# Mutating a nanobody against protein ninG

The target, protein ninG: MKKALSKKLDKLWSDKVKEYGMCEYCHKTKNLNAHHFYSRSIRSVRWDIDNGFCLCVGCHVFSSSFSAHKTPAEFVEWAVEKRGIRWYKTVKERKNTVVKLTDDDYEEIALKLKQTTFDF

The starting nanobody, numbered sequentially along its chain: QVQLVESGGGLVQPGGSLRLSCVASGFTSDNDDMNWFRQAPGKEREFVAGVYYNTDKPYYADSVKGRFTVSRDDAKNTVYLQMNSLKPEDTGVYYCKRIRYGGGLGLWGQGTQVTVSS

Structure prediction before any mutation:
């Protein structure tokens, strides 16, 4: 049961992160992935939109000049430069928070991830 | 009503300059990445330049670095794109778009035509 809910939330989260519409680093619009800034194993931030980056496959995994996977220190430096220190401290605080998620929490997270935010 | 309105386009000779404006109304843009895209006939829209919402730092496509400058005036709810040393390949309709990481359907402006031709 919770495995199916986790897969549903992973999909919703990934789709929401990719609504950015381009790689946040190189600005390519194709082959986009949703990347977890702090590991997806950390339940307090696994489905947190602030813990996600929209990246092309090169900037996510493959590029040795810059990618989340091949140049992780450079990636973190860039991420803080892009989003700011307040964003970083906020996500870090959430990542360090112990959570015990109930079935109702899973459904509430799903509802929040399904919300359409009009950019007025 | 919530709108993004681009202006400042026109016909210019190669090597010339133009300054585009994007005025946001009905909302504040101080919390979102503000971006410029362009579209040439028969091509997909491509990213040109933007400014990060949290740090106010500009970022550019490689093809325009050193020639274009993006800036914001939050008091006027306006984003500017200064385009210098224009080339024929810069021709297209220029759009501004408001984007926030992790969501929100972005709004596009109507676009402003830039034509670089001798």
């Amino acid at each position: 049961m919770k495995k199916a809910l986790s897969k549903k939330l992973d999909k919703l989260w990934s789709d929401k992160v990719k609504e950015y519409g381009m790689c946040e680093y190189c600005h390519k619009t194709k082959n986009l992935n949703a990347h977890h800034f702090y590991s997806r194993s950390i339940r307090s931030v696994r489905w947190d939109i602030d813990n996600g980056f929209c990246l092309c496959v090169g900037c996510h995994v493959f590029s040795s000049s810059f990618s989340a996977h091949k140049t992780p220190a450079e990636f973190v430096e860039w991420a803080v430069e892009k989003r700011g220190i307040r964003w970083y401290k906020t996500v870090k605080e959430r990542k360090n928070t112990v959570v015990k998620l109930t079935d109702d929490d899973y459904e509430e997270i799903a509802l929040k991830l399904k919300q359409t935010t009009f950019d007025f | 009503q919530v709108q993004l309105v681009e202006s400042g386009g026109g016909l210019v000779q190669p090597g010339g300059s133009l300054r585009l404006s994007c005025v946001a109304s009905g909302f504040t843009s101080d919390n979102d990445d503000m971006n410029w895209f362009r579209q040439a006939p028969g091509k997909e829209r491509e990213f040109v330049a933007g400014v990060y919402y949290n740090t106010d730092k500009p970022y550019y496509a490689d093809s325009v670095k050193g020639r274009f400058t993006v800036s914001r005036d939050d008091a006027k709810n306006t984003v500017y794109l200064q385009m210098n040393s224009l080339k024929p390949e810069d021709t297209g309709v220029y759009y501004c778009k408001r984007i926030r990481y992790g969501g929100g359907l972005g709004l596009w402006g109507q676009g402003t035509q830039v034509t670089v031709s001798s």

All structures and binding effects here are computed estimates, untested by experiment.

## The CDR2 and CDR3 loops

Q: The starting design, our baseline, has no reliable pose, so the contacts of its CDR2 residue Y52 are unknown. What is Y52F likely to do to binding?

A: Likely diminish it. The mutation removes a hydroxyl, but the pose remains uncertain and offers no explanation.

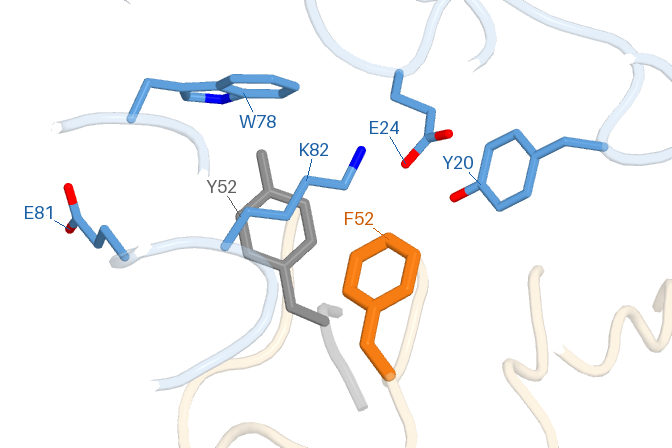
Y52F near target W78, E81 and K82, with the old side chain gray, the new one orange and target residues blue. The close-ups each come from a single predicted structure, whose polar contacts are dashed; the discussion ignores those that don't recur across predictions.

Q: Is it correct that mutating two CDR3 glycines of unknown contacts, G102T and G103V, improves on the baseline?

A: No, the pair is predicted to underperform, again without a dependable pose. Branched side chains may restrict the loop, though neither mutation can be singled out.

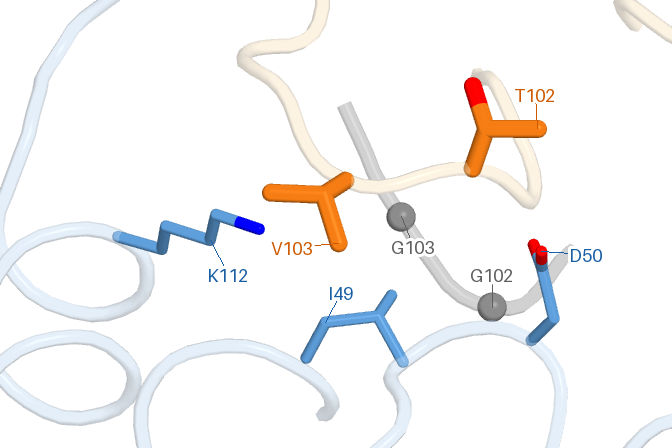
G102T and G103V near target I49, D50 and K112, with the old binder laid onto the new pose.

Q: Y101, also in CDR3, has no established partners either. Keep or cut Y101P, or does it not matter?

A: Cut; predicted binding worsens. Proline removes an aromatic ring and constrains the backbone, but the model is too uncertain to say which matters.

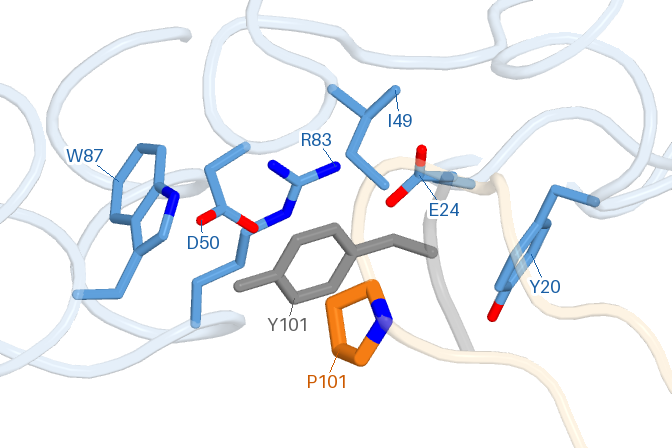
Y101P near target Y20, I49, D50 and R83.

Q: With the surroundings of G103 still unknown, would the nanobody bind better or worse after G103K?

A: Worse, the prediction suggests. No convincing pose emerges to show why.

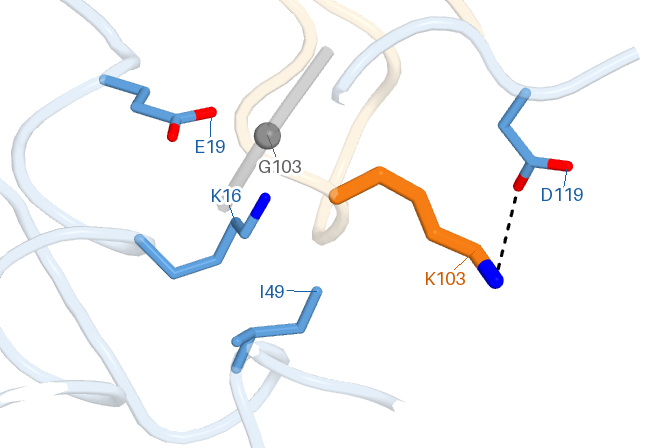
G103K near target K16, E19, I49 and D119.

Q: In CDR2, N54 likewise has no known contacts. Would the N54D variant bind better or worse than the baseline?

A: Worse, as modelled. The mutation adds a negative charge, but its partners remain unresolved. The starting design stays the baseline.

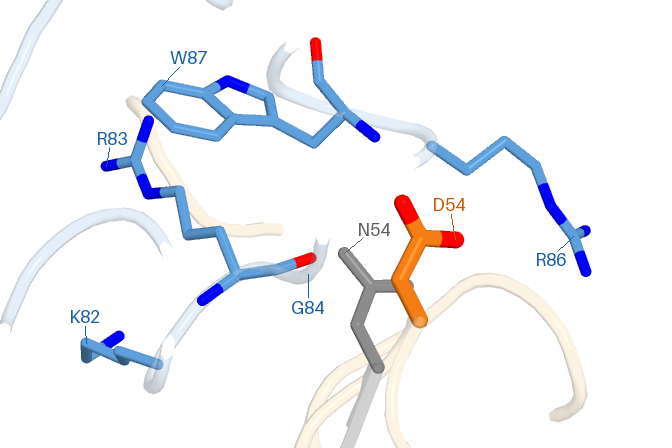
N54D near target K82, R83 and R86.

Q: Neither K57 in CDR2 nor I99 in CDR3 has established contacts. What are K57V and I99V together likely to do to binding?

A: Likely enhance it, and a credible pose appears. V57 rests against target E81, and V99 against target Y20 and M22. Compact nonpolar side chains may let the loops settle, though this step cannot apportion credit. Both mutations enter the baseline.

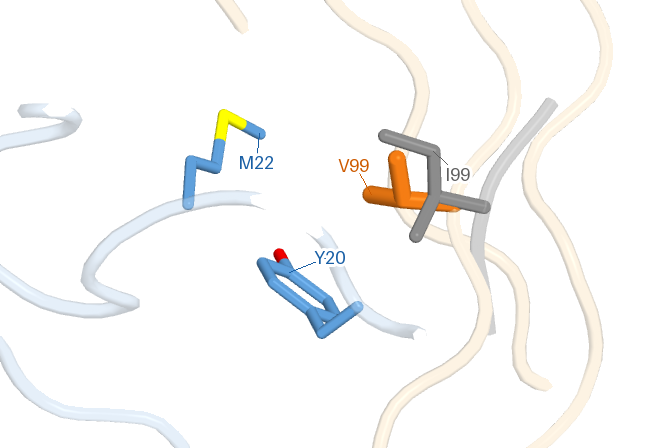
I99V beside target Y20 and M22.

## CDR3 and its neighbours

Q: R100 in CDR3 only grazes target Y20 and T117. Is it correct that R100S outperforms the baseline?

A: No, predicted performance is on par, so R100 stays. Serine still brushes Y20, while the nanobody's V2 loses contact with target D119. The long arginine probably contributes little.

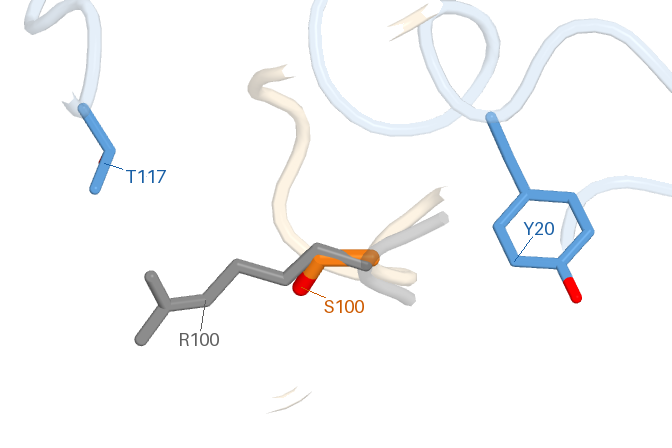
R100S beside target Y20 and T117.

Q: N35 in CDR1 lightly touches target M22, while Y101 lies against target Y20, D50 and R83. What is the call on N35K with Y101F?

A: Cut; predicted binding worsens greatly, and the pose becomes unreliable. A lysine near the nonpolar M22 could be responsible, as could the missing tyrosine hydroxyl.

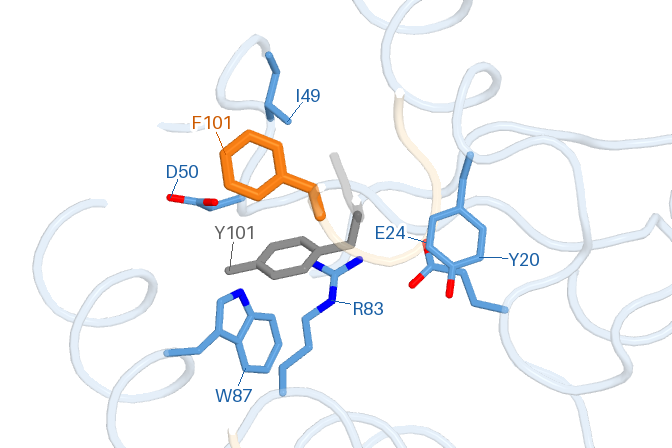
Y101F near target Y20, D50 and R83, with the variant laid onto the earlier design's pose.

Q: Starting from those same Y101 contacts, would binding be better or worse after Y101L alone?

A: Much worse, by prediction, with no trustworthy pose left. Leucine is hydrophobic but lacks the flat ring and polar tip, so this site seems to need more than nonpolar bulk.

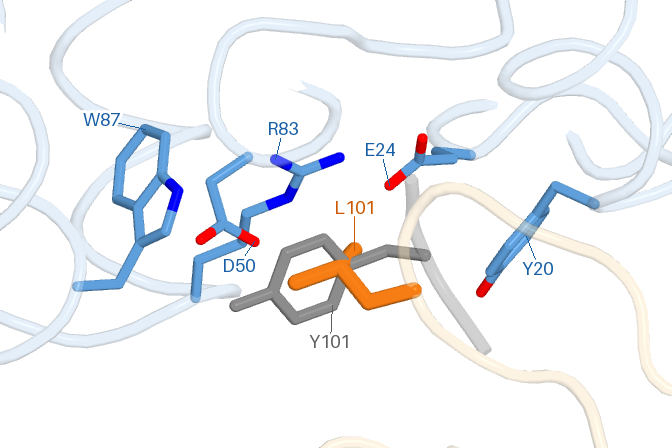
Y101L near target Y20, D50 and R83.

Q: Y52 hydrogen-bonds to target W78 and leans on K82, while R98 in CDR3 forms a salt bridge with target D119. How would Y52S with R98L compare with the baseline?

A: Far worse in the model, and the pose is no longer dependable. Two side chains with polar contacts disappear at once, so this step cannot separate their roles.

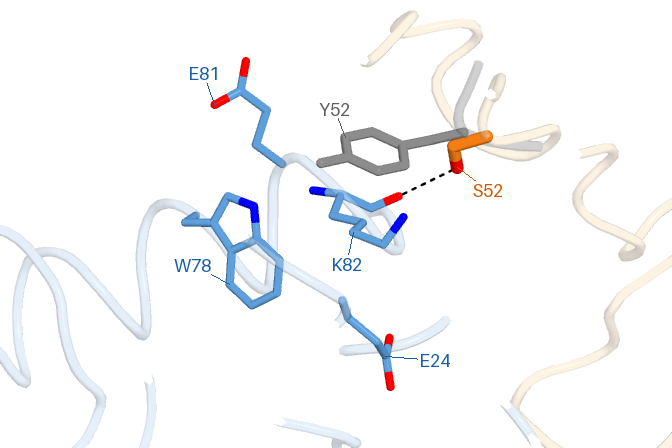
Y52S near target W78, E81 and K82.

## CDR3 and the target's acidic residues

Q: R98 still pairs with target D119. What is R98Y likely to do to binding?

A: Likely enhance it, and Y98 joins the baseline. The tyrosine makes no persistent target contact. Elsewhere, the nanobody's F27 gains packing against target F118, and its V2 leaves D119.

The benefit may be indirect, with the target's tail shifting to offer an aromatic ring. The salt bridge is evidently dispensable, which casts suspicion on Y52S in the previous step, although leucine at 98 remains untested alone.

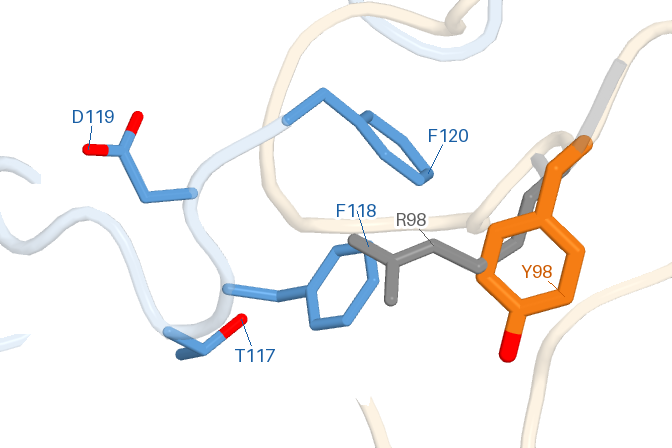
R98Y near target F118, D119 and F120.

Q: L105 in CDR3 just brushes target E19 and F120. Is it correct that L105H outperforms the baseline?

A: Yes, it is predicted to, and H105 is carried forward. Histidine packs against E19 and hydrogen-bonds to its backbone. That fit seems to outweigh two lost contacts: the nanobody's G104 backbone bond to E19 and its Y101 packing on target Y20.

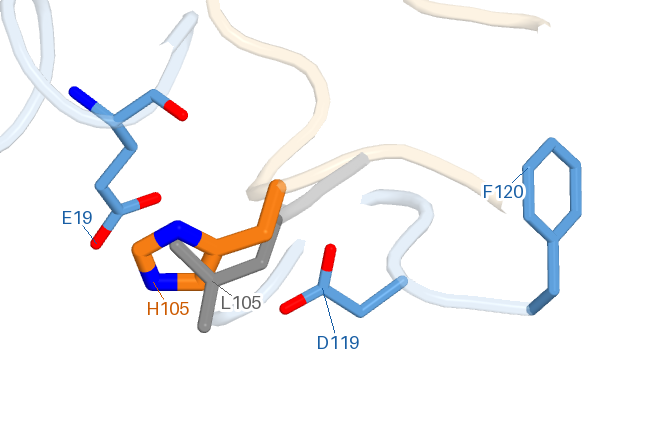
L105H near target E19, D119 and F120.

Q: In CDR3, K97 grazes target Y20, and G102 skims target K16, I49 and T117. Should we keep K97R with G102H?

A: Cut them; predicted binding worsens. R97 bonds to the Y20 backbone and packs against target M22, while H102 bonds to target D50. The nanobody's R100 and Y101 also gain packing on target F120 and Y20, respectively.

However, Y101 leaves I49, and H105 loses its bond to the E19 backbone. The larger side chains may displace a well-seated loop, though neither can be blamed alone.

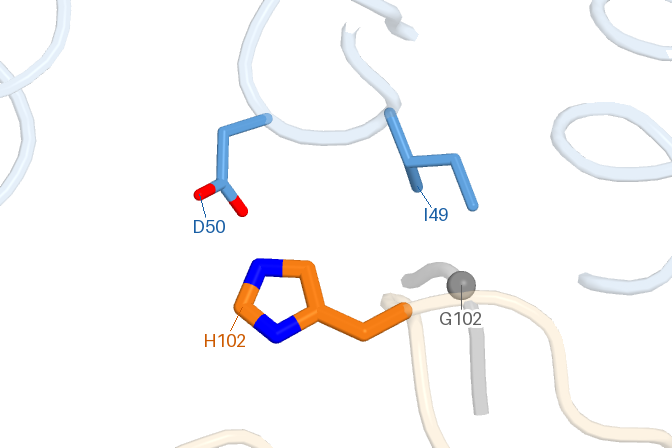
G102H beside target I49 and D50.

Q: In the baseline, Y101 now sits against target I49, D50 and R83, and hydrogen-bonds to D50. Would binding be better or worse after Y101T?

A: Far worse, by prediction. Threonine only skims target Y20 and R83. The nanobody also loses Y52's packing on target E81 and H105's bond to the E19 backbone. A hydroxyl on so short a side chain probably cannot replace tyrosine's reach and ring, which fits the results with proline and leucine.

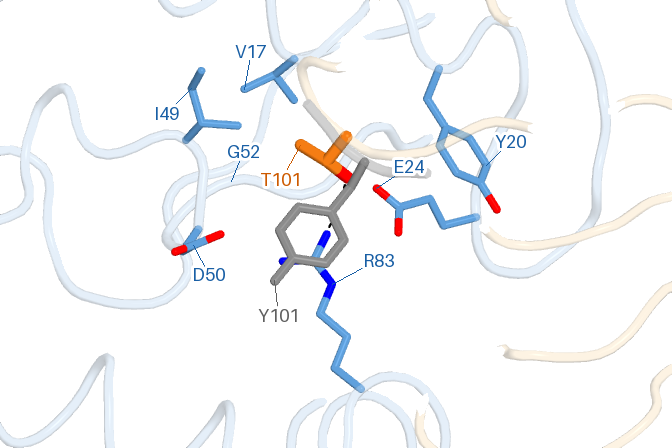
Y101T near target Y20, I49, D50 and R83.

## CDR2 and the helix around target E81

Q: Y52 hydrogen-bonds to target W78 and rests on E81 and K82. Would the Y52A variant bind better or worse than the baseline?

A: Much worse, as computed. Alanine retains only K82. The nanobody's T55 shifts its packing and hydrogen bond from E81 to K82, its F47 meets target M22, and its Y101 leaves target I49. Tyrosine apparently helps hold the loop in position along this helix.

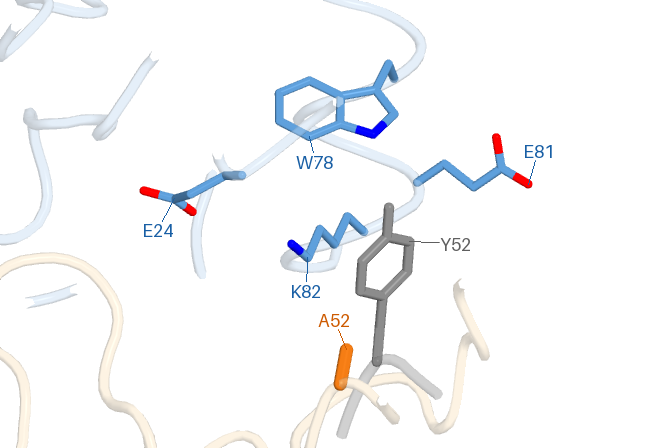
Y52A near target W78, E81 and K82.

Q: V57 lies against target E81. What is V57S likely to do to binding?

A: Likely diminish it. Serine gains a hydrogen bond to E81, but Y52 loses its packing there, and H105 its bond to the target E19 backbone. Valine's fit against the glutamate may be worth more than an exposed hydrogen bond competing with water.

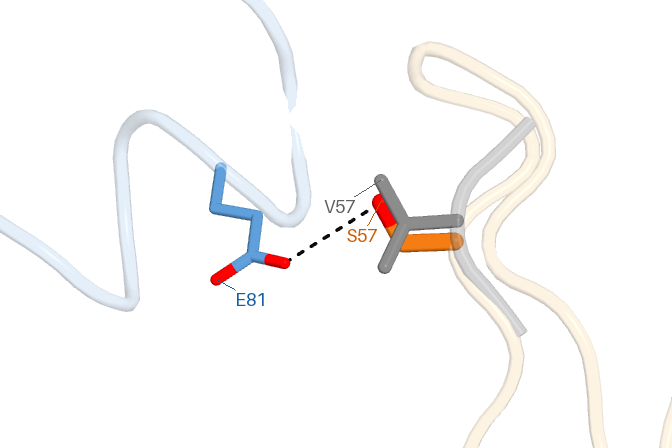
V57S beside target E81.

Q: With Y52 bonded to target W78 and packed against E81 and K82, is it correct that Y52F outperforms the present baseline?

A: No, it is predicted to underperform by a wide margin. Phenylalanine keeps only K82, and the nanobody's T55 and V57 both lose hold of E81. Since only the hydroxyl is removed, its bond to W78 probably anchors this patch. That reading also fits the alanine, serine and earlier phenylalanine variants.

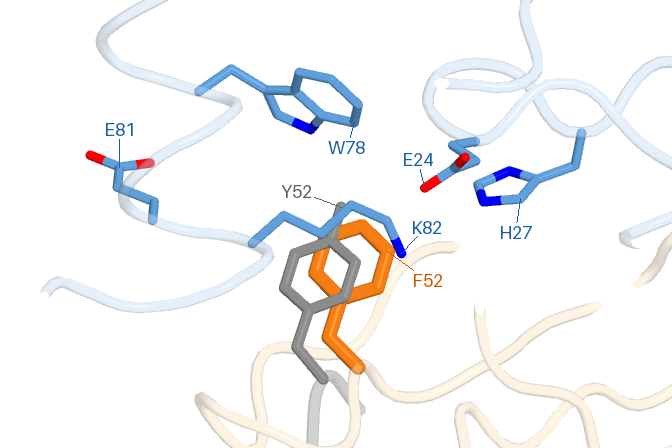
Y52F near target W78, E81 and K82.

## What ninG wants from a binder

The best design carries K57V, R98Y, I99V and L105H. It is predicted to bind far better than the start, with moderate confidence in its interface.

Its sequence: QVQLVESGGGLVQPGGSLRLSCVASGFTSDNDDMNWFRQAPGKEREFVAGVYYNTDVPYYADSVKGRFTVSRDDAKNTVYLQMNSLKPEDTGVYYCKYVRYGGGHGLWGQGTQVTVSS

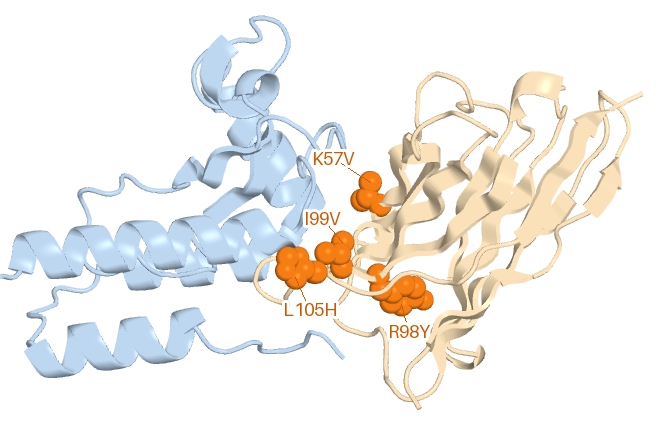
The whole complex, with the target pale blue, the nanobody pale orange and side chains that differ from the start as orange spheres.

Above all, the predictions favor two tyrosines on the nanobody. Y52 bonds to target W78 and packs against E81 and K82, while Y101 bonds to target D50 and packs against I49 and R83.

Around them, the predictions favor valine at 57 against target E81 and histidine at 105 against target E19. Valine at 99 meets target Y20, though its benefit is seen only together with K57V. Tyrosine beats arginine at 98, apparently indirectly, and position 100 tolerates serine.

In the final model, the nanobody's V2, F27 and L107 gather on target F120, its D33 pairs with target K82, and its F47 and Y59 meet target H27. No step tests these residues.

The predictions argue against shrinking either key tyrosine, removing the hydroxyl at 52, or enlarging the glycines at 102 and 103, although 102 changes only in paired mutations. They also warn against adding hydrogen bonds at the expense of established packing and the bond to the target E19 backbone.